Client: The target is a DUF1827 family protein.

Target sequence: MRLFDVTNNFRDLVHHQLAGTDANLVKVYSLGNVTVLHTKAPTHEEILLKSDHRNIRDDEVNFVVESLTHLNSDQLEVIHGHHLAEVSINLPIAQ

Starting minibinder: SKLERAKEFLKKAKEILEKIKKAEKKGKVSPRFLQEYINSVVMLENHVIDLEEAIEEGDEEEIALAEEDIKDRIEIIEKLIKEFEALQ

The two are predicted to dock like this:
């Protein structure tokens, strides 16, 4: 499996989705027909995997998490939805 | 082979991309349509790379996945080409 950096191809489309949020686009990747969206906000990072036609496999999530964060996916909460998987990495909030 | 047919289709899709670029400059297609077509061509290029690597490794499961990805992406690009031709 290989991640392809497609950020320049998707930047304008993603910008509209992030408008009005505190999240900034870090990168967009493709993994086969899975689109991977990596964003960063002051309180958390998010990695969103989306597919047009199937649910996201666990090995796809594991590969993406290890590639982008150098963490084990076992250490993170993964939320699976319809054709979608989301990983959030919460950052400490200053007291 | 499915790989050679995909590469042949990709070549044709890139030739049509140049026509779509010219049409966009003339205002005949939207910038959004052009970007959607470019993205699909890039995705197909990536699928061809995945298939080449899977064949070289002899990984039958990855071959099947890449072949399915290619089939699906060609169908998407064919729909985009038909939409473009309808605007001509």
């Amino acid at each position: 499996m290989r991640l392809f950096d497609v950020t320049n191809n998707f930047r304008d489309l993603v910008h509209h989705q992030l408008a009005g949020t505190d999240a900034n686009l870090v990168k967009v990747y493709s993994l086969g027909n899975v689109t991977v969206l990596h964003t960063k906000a002051p309180t958390h990072e998010e990695i969103l995997l989306k597919s047009d036609h199937r649910n996201i496999r666990d090995d796809e999530v594991n590969f993406v998490v290890e590639s982008l964060t150098h963490l084990n996916s076992d250490q993170l909460e993964v939320i699976h939805g319809h054709h979608l998987a989301e990983v959030s990495i919460n950052l400490p909030i200053a007291q | 082979s499915k790989l050679e047919r995909a590469k042949e289709f990709l070549k044709k899709a890139k030739e049509i991309l140049e026509k779509i670029k010219k049409a966009e400059k003339k205002g005949k297609v939207s910038p959004r349509f052009l970007q959607e077509y470019i993205n699909s061509v890039v995705m197909l290029e990536n699928h061809v790379i995945d298939l080449e690597e899977a064949i070289e490794e002899g990984d039958e499961e990855e071959i099947a996945l890449a072949e399915e990805d290619i089939k699906d992406r060609i169908e998407i690009i064919e729909k985009l080409i038909k939409e473009f031709e309808a605007l001509q």

Consultant: All structures and binding effects here are predictions, not measurements, and may be mistaken.

Client: What does N46L/D50E do to the binder?

Consultant: It gives a predicted loss against the starting design, our baseline. Binder Asn46, on helix 2, rests against target Phe4 and hydrogen-bonds to target Ser30, while binder Asp50 only grazes the target. Leucine cannot make that bond, which may matter, but the variant has no reliable modelled placement to confirm it.

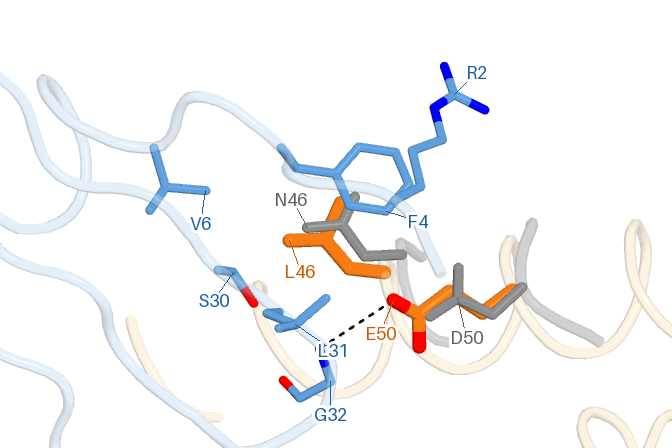
N46L/D50E near target Arg2, Phe4 and Ser30, with old side chains gray, new ones orange and target residues blue. Dashes in these pictures mark polar contacts in a single prediction; the description keeps to bonds found in a majority of the models.

Client: What about D69S/R73Q, on helix 3?

Consultant: That is also a predicted loss. In the baseline, binder Asp69 and Arg73 both hydrogen-bond to target Asn33. Shorter, uncharged replacements might reach it less well, although their contacts are uncertain.

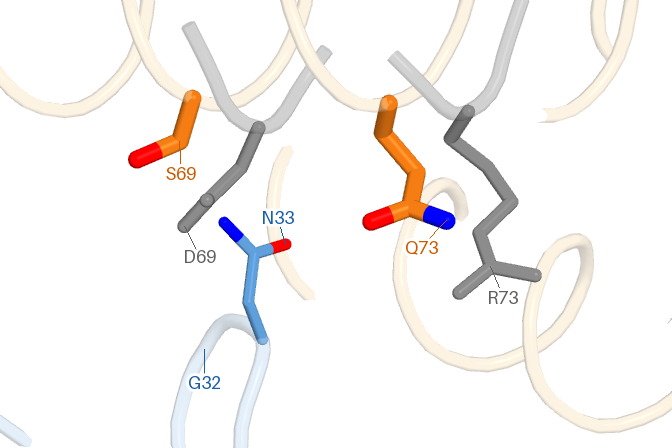
D69S/R73Q beside target Gly32 and Asn33.

Client: How does R32H/E53T/D69N compare?

Consultant: The prediction is essentially unchanged, so the baseline stays. Binder His32 skims target Leu13 as arginine does, Thr53 gives up the salt bridge to target Arg2, and Asn69 meets target Gly32 and makes a backbone hydrogen bond with target Asn33. New contacts from binder Gln35 to target Leu13 and binder Glu62 to the target's Met1 backbone may offset the missing bridge.

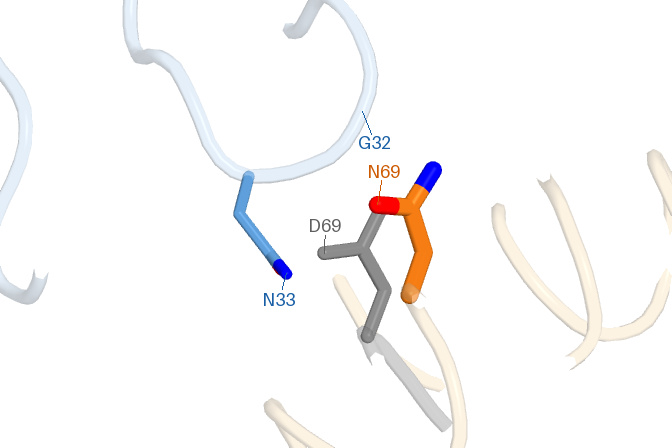
D69N with target Gly32 and Asn33.

Client: And R32H/L65I/D69M?

Consultant: This one brings a predicted loss, with no dependable binding arrangement. Methionine removes the polar side chain that binder Asp69 offers target Asn33, and isoleucine reshapes binder position 65, which lies against target Arg57. Either could contribute.

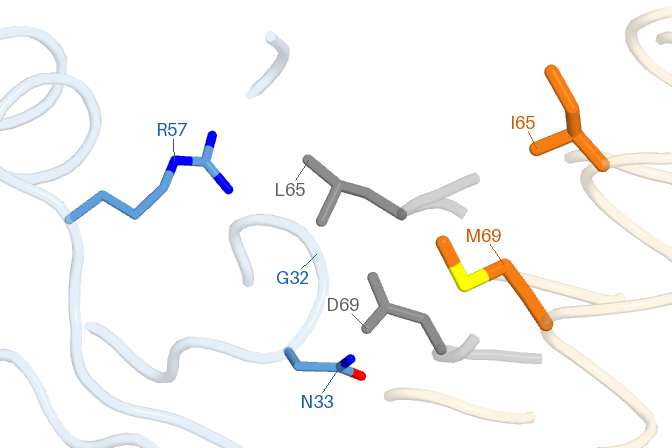
D69M and L65I near target Gly32, Asn33 and Arg57.

Client: What happens with N39Y/D50N?

Consultant: A loss is predicted. Binder Asn39 nestles against target Asn9 and Phe10 and hydrogen-bonds to the Asn9 backbone. Tyrosine may be too bulky there, but the variant cannot be placed with confidence, and D50N could share responsibility.

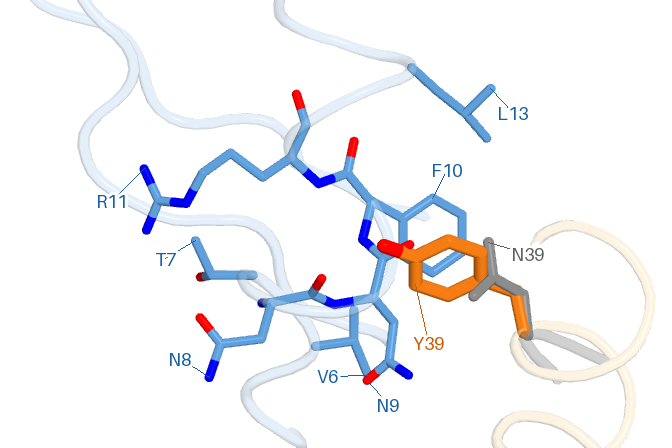
N39Y laid onto the baseline pose, near target Asn9, Phe10 and Leu13.

Client: Where does N46Y/L65V land?

Consultant: It comes out as a predicted loss. Binder Asn46, which touches target Phe4 and bonds to Ser30, gives way to a large ring, while binder Leu65 shrinks beside target Arg57. The new contacts are unresolved. Taken with the N46L variant, this suggests that position 46 suits a compact polar side chain.

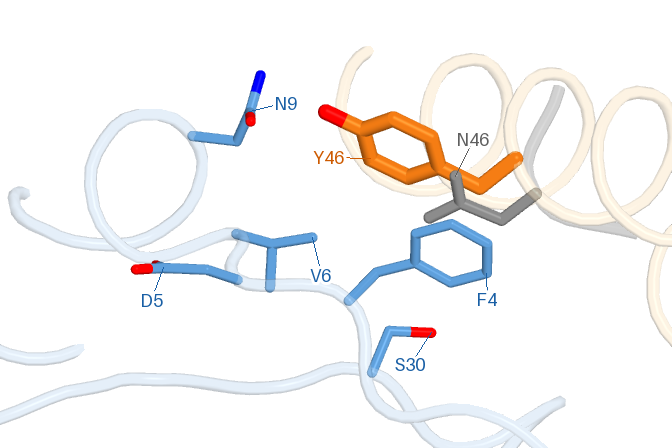
N46Y among target Phe4, Val6, Asn9 and Ser30.

Client: What does V42T/E53D give?

Consultant: A predicted gain, and it becomes the baseline. Binder Val42 simply lies against target Asn9, whereas threonine, similar in shape, adds a hydroxyl and hydrogen-bonds to it. Binder Asn39 gains a bond to the same residue, and binder Asp53 keeps the salt bridge with target Arg2. Better bonding around Asn9 is the likely reason, though the edits are not separated.

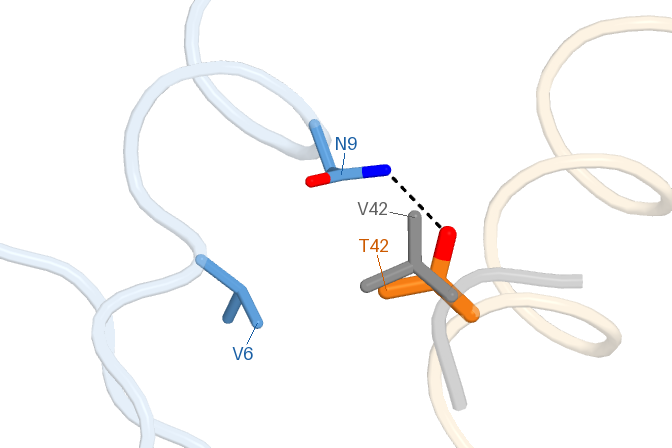
V42T beside target Val6 and Asn9.

Client: From there, how does I49E/D53E fare?

Consultant: It shows a predicted loss. Binder Ile49 sits against target Phe4, but glutamate hardly reaches the ring, and a charged group is a poor partner for an aromatic face. Binder Glu53 still pairs with target Arg2, so position 49 looks the likelier cause. Binder Asn39 also loses a bond to target Asn9, and binder Asp69 a salt bridge to target Arg54.

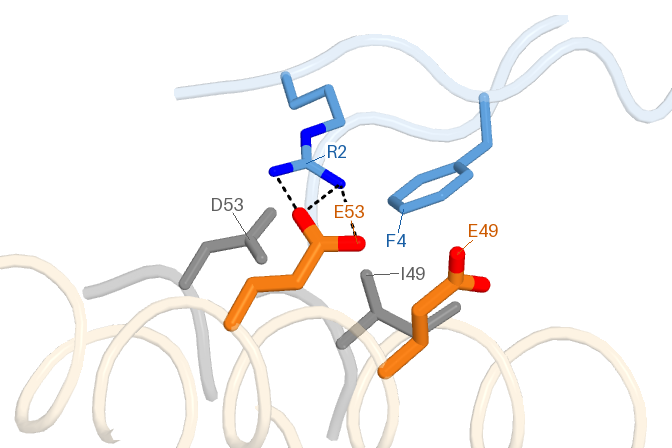
I49E/D53E with target Arg2 and Phe4.

Client: And N39D/I49E?

Consultant: The predicted loss is large, and the binder's placement is unreliable. The variant puts negative charge both where binder Asn39 meets target Asn9 and Phe10 and where binder Ile49 covers target Phe4. This pair alone cannot tell us which matters.

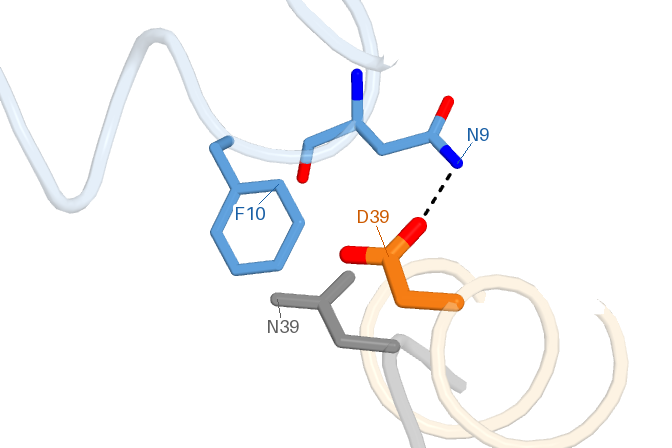
N39D next to target Asn9 and Phe10.

Client: What comes of D50E/E75L?

Consultant: A predicted loss. In this baseline binder Asp50 contacts target Phe4, while the longer glutamate only brushes target Met1, Arg2 and Gly32. Binder Asn39 also drops a bond to target Asn9. Binder position 75 has no stable target contact either way, which points tentatively to position 50.

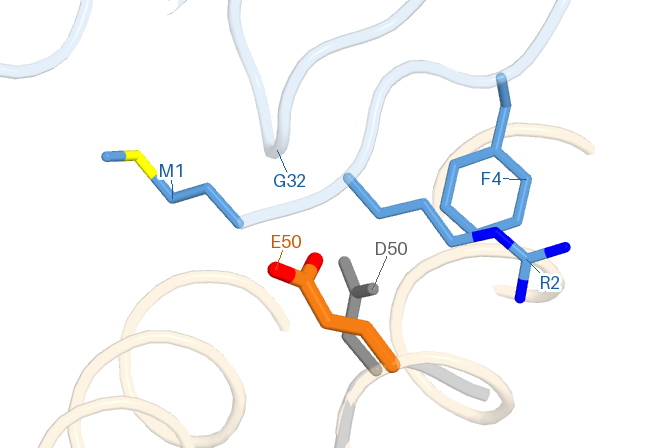
D50E near target Met1, Arg2, Phe4 and Gly32.

Client: How about N39D/I49E/R73A?

Consultant: That gives a large predicted loss. On top of the earlier pair, alanine removes the side chain that binder Arg73 uses to bond with target Asn33. No trustworthy arrangement emerges, and since the pair already fares badly, alanine's share is unknown.

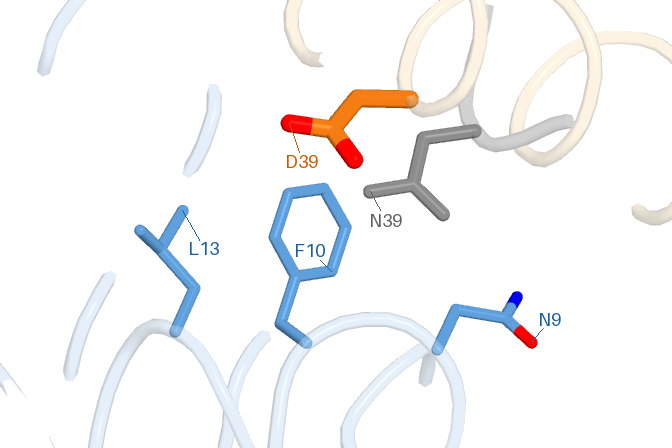
N39D with target Asn9, Phe10 and Leu13.

Client: What is the outcome for Q35I/D53S?

Consultant: Again a large loss is predicted. Isoleucine cannot reproduce the hydrogen bond from binder Gln35 to the target's Asn9 backbone, and serine lacks the charge that pairs binder Asp53 with target Arg2. Removing polar links at both ends of helix 2 may be the cost, but the new contacts are uncertain.

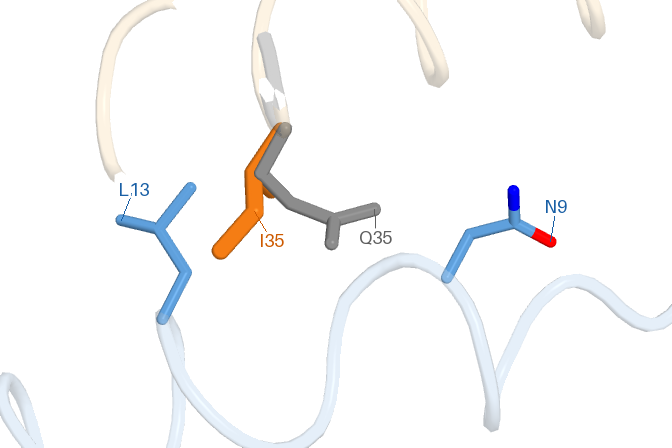
Q35I laid onto the baseline pose, beside target Asn9 and Leu13.

Client: And L65E/R73T?

Consultant: It too is a large predicted loss, without a settled placement. Binder Leu65 only skims target Arg57, and although glutamate could pair with that arginine in principle, nothing shows it doing so. Threonine is probably too short to keep binder Arg73's bond to target Asn33.

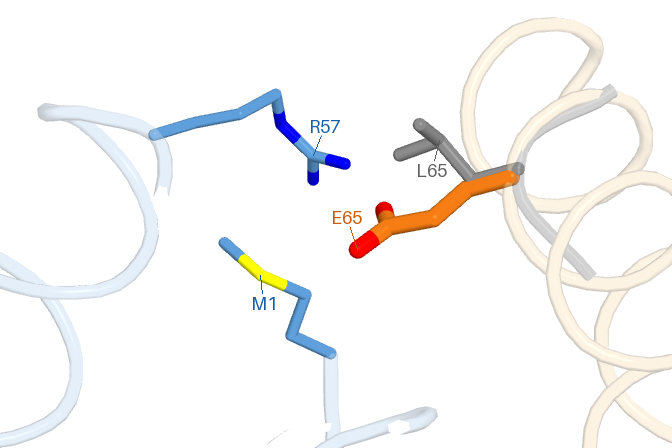
L65E laid onto the baseline pose, near target Met1 and Arg57.

Client: What does R32Q/Q35E do?

Consultant: It produces a predicted loss. Binder position 32 loses its faint touch on target Leu13. Binder Glu35 trades the bond to the target's Asn9 backbone for contact with target Asp12, a possibly unfavorable meeting of acids. Binder Asn39 loses a bond to Asn9 too, and a new salt bridge from binder Arg73 to target Asp52 apparently does not compensate.

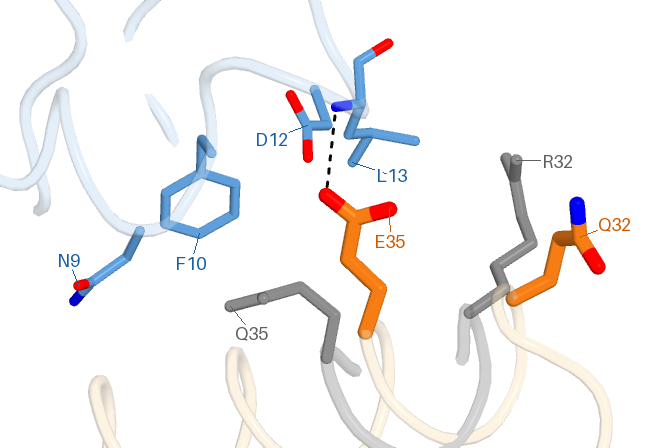
R32Q/Q35E around target Asn9, Asp12 and Leu13.

Client: How does Q35N/R73T turn out?

Consultant: As a large predicted loss. Both edits shorten hydrogen-bonding binder side chains, Gln35 at the target's Asn9 backbone and Arg73 at target Asn33. Staying polar may not suffice without the reach, though the modelled complex is too uncertain to show this.

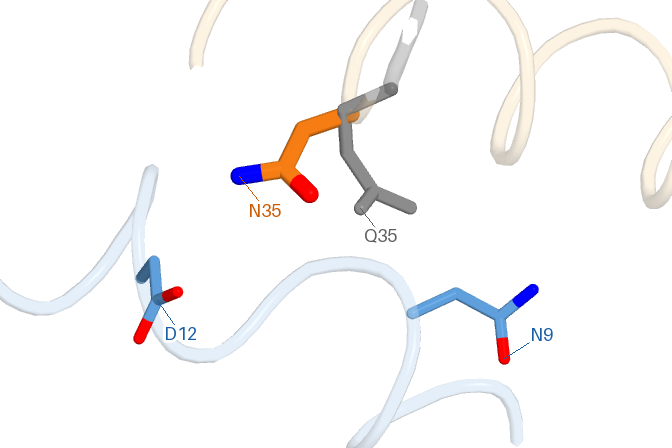
Q35N near target Asn9 and Asp12.

Client: What about N39D/D53E?

Consultant: This is a predicted gain, and both edits enter the baseline. Binder Asp39 stays against target Asn9 and Phe10 and still bonds to Asn9, but its backbone partner switches from Asn9 to Phe10. A carboxylate is a good acceptor for a backbone NH, which may help. Binder Glu53 keeps the bridge to target Arg2, while binder Gln35 loses its backbone bond. Each edit appears in earlier losses alongside I49E, so suspicion there falls on I49E.

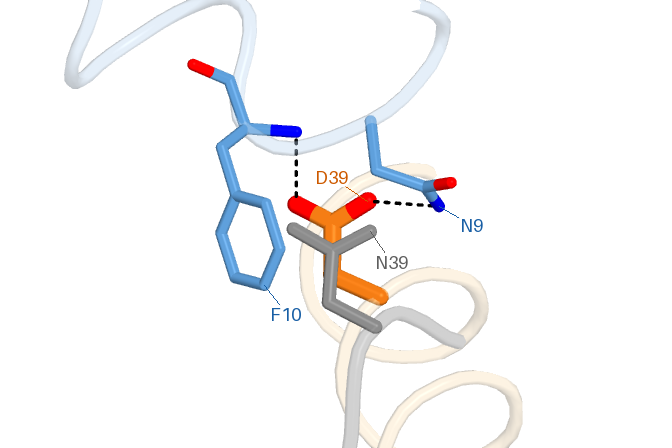
N39D beside target Asn9 and Phe10.

Client: What follows from I16V/H47N/D50V?

Consultant: A large predicted gain, making this the baseline. Binder His47 lies against target Gly32 and Asn33; the smaller asparagine keeps the Gly32 contact and hydrogen-bonds to Asn33. Binder Val50 touches target Phe4 as aspartate does, but offers a nonpolar surface that should suit the ring better. Binder Asp69 and Arg73 also add contacts with target Asn33. Binder position 16, on helix 1, makes no lasting target contact, so the other edits are the likelier contributors.

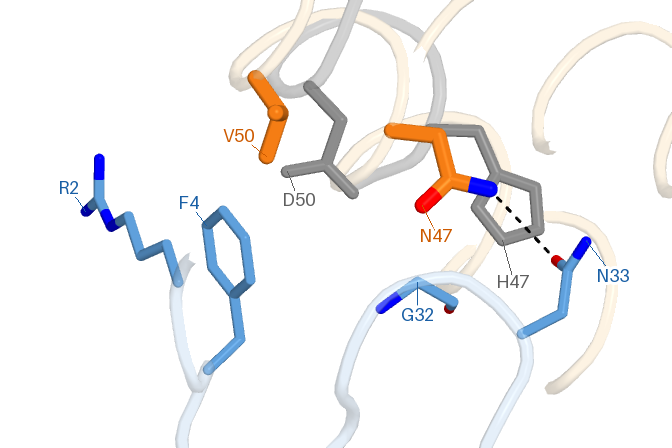
H47N and D50V with target Phe4, Gly32 and Asn33.

Client: How does I38V/D39T/R73Y compare?

Consultant: The prediction is a large loss. Binder Thr39 still touches target Phe10 but loses the hydrogen bonds to it and to Asn9. Binder Tyr73 keeps the bond to target Asn33 but cannot form arginine's salt bridge with target Asp52. Binder Asn47 and Asp69 also lose bonds to Asn33 as they gain contacts with target Gly32, while binder position 38 stays marginal. The missing polar links plausibly explain the result.

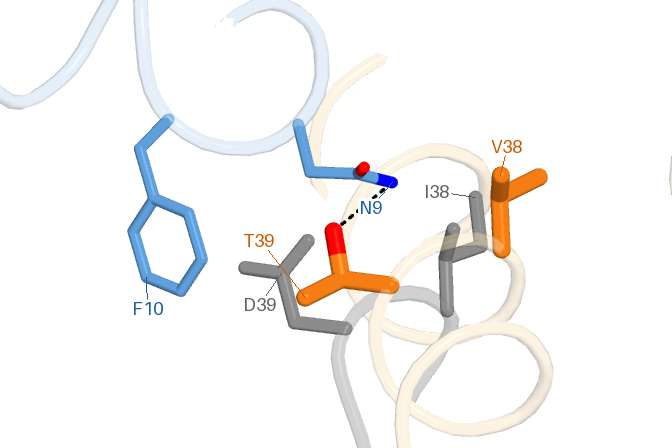
D39T and I38V near target Asn9 and Phe10.

Client: And D69E/R73Q?

Consultant: It brings a large predicted loss. Binder Glu69 keeps the bridge to target Arg54 and bonds more extensively with target Asn33, but approaches the like charge of target Glu60. Binder Gln73 still touches Asn33 yet loses the hydrogen bond and the bridge to target Asp52, and binder Asp72 loses its bond to target His53. Extra contacts seem not to make up for poorer charge matching.

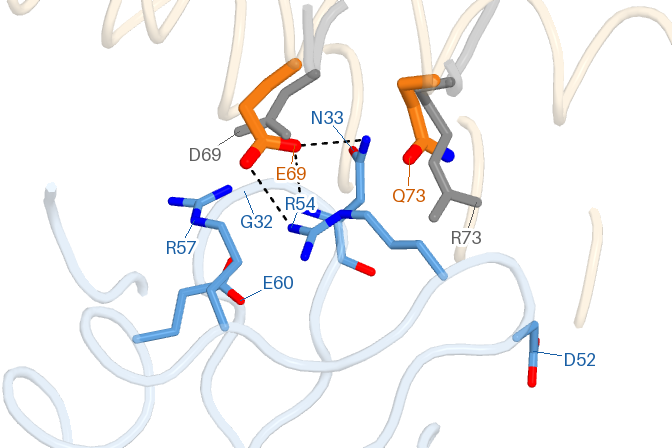
D69E/R73Q among target Asn33, Asp52, Arg54 and Glu60.

Client: Which design is best overall?

Consultant: The one carrying I16V/N39D/V42T/H47N/D50V, with position 53 back at glutamate. It is a large predicted gain over the start, and its interface is modelled with confidence.

Final sequence: SKLERAKEFLKKAKEVLEKIKKAEKKGKVSPRFLQEYIDSVTMLENNVIVLEEAIEEGDEEEIALAEEDIKDRIEIIEKLIKEFEALQ

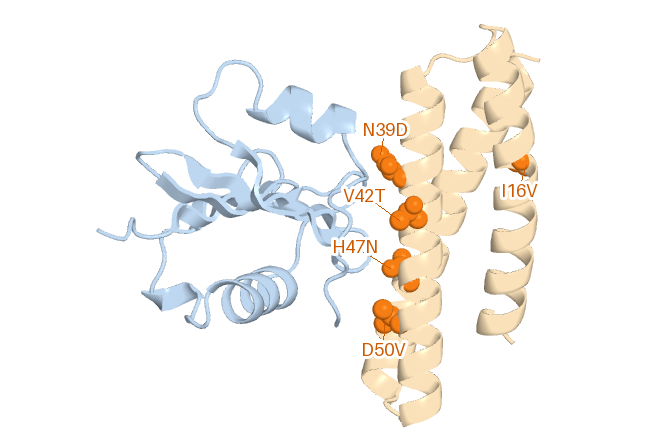
The whole final complex, with the target pale blue, the binder pale orange and side chains that differ from the start as orange spheres.

Client: So what does this target want from a binder?

Consultant: On helix 2, the predictions favor compact hydrogen-bonding side chains: Asp39 and Thr42 at target Asn9, Asn46 at target Ser30, and Asn47 at target Asn33. They favor nonpolar cover for the aromatic rings, with binder Met43 on target Phe10 and binder Ile49 and Val50 on target Phe4, plus an acid at binder position 53 for target Arg2.

On helix 3, they favor binder Asp69 and Arg73, which both engage target Asn33 and pair with target Arg54 and Asp52 respectively. Binder Asp72 and Ile76 meet target His53, and binder Glu62 bonds to the target's Met1 backbone.

In the binder, they disfavor glutamate at 49 or 50, tyrosine at 39, leucine or tyrosine at 46, and every tested replacement of Gln35 or Arg73. Because the edits always come in combination, these preferences for single positions remain inferences.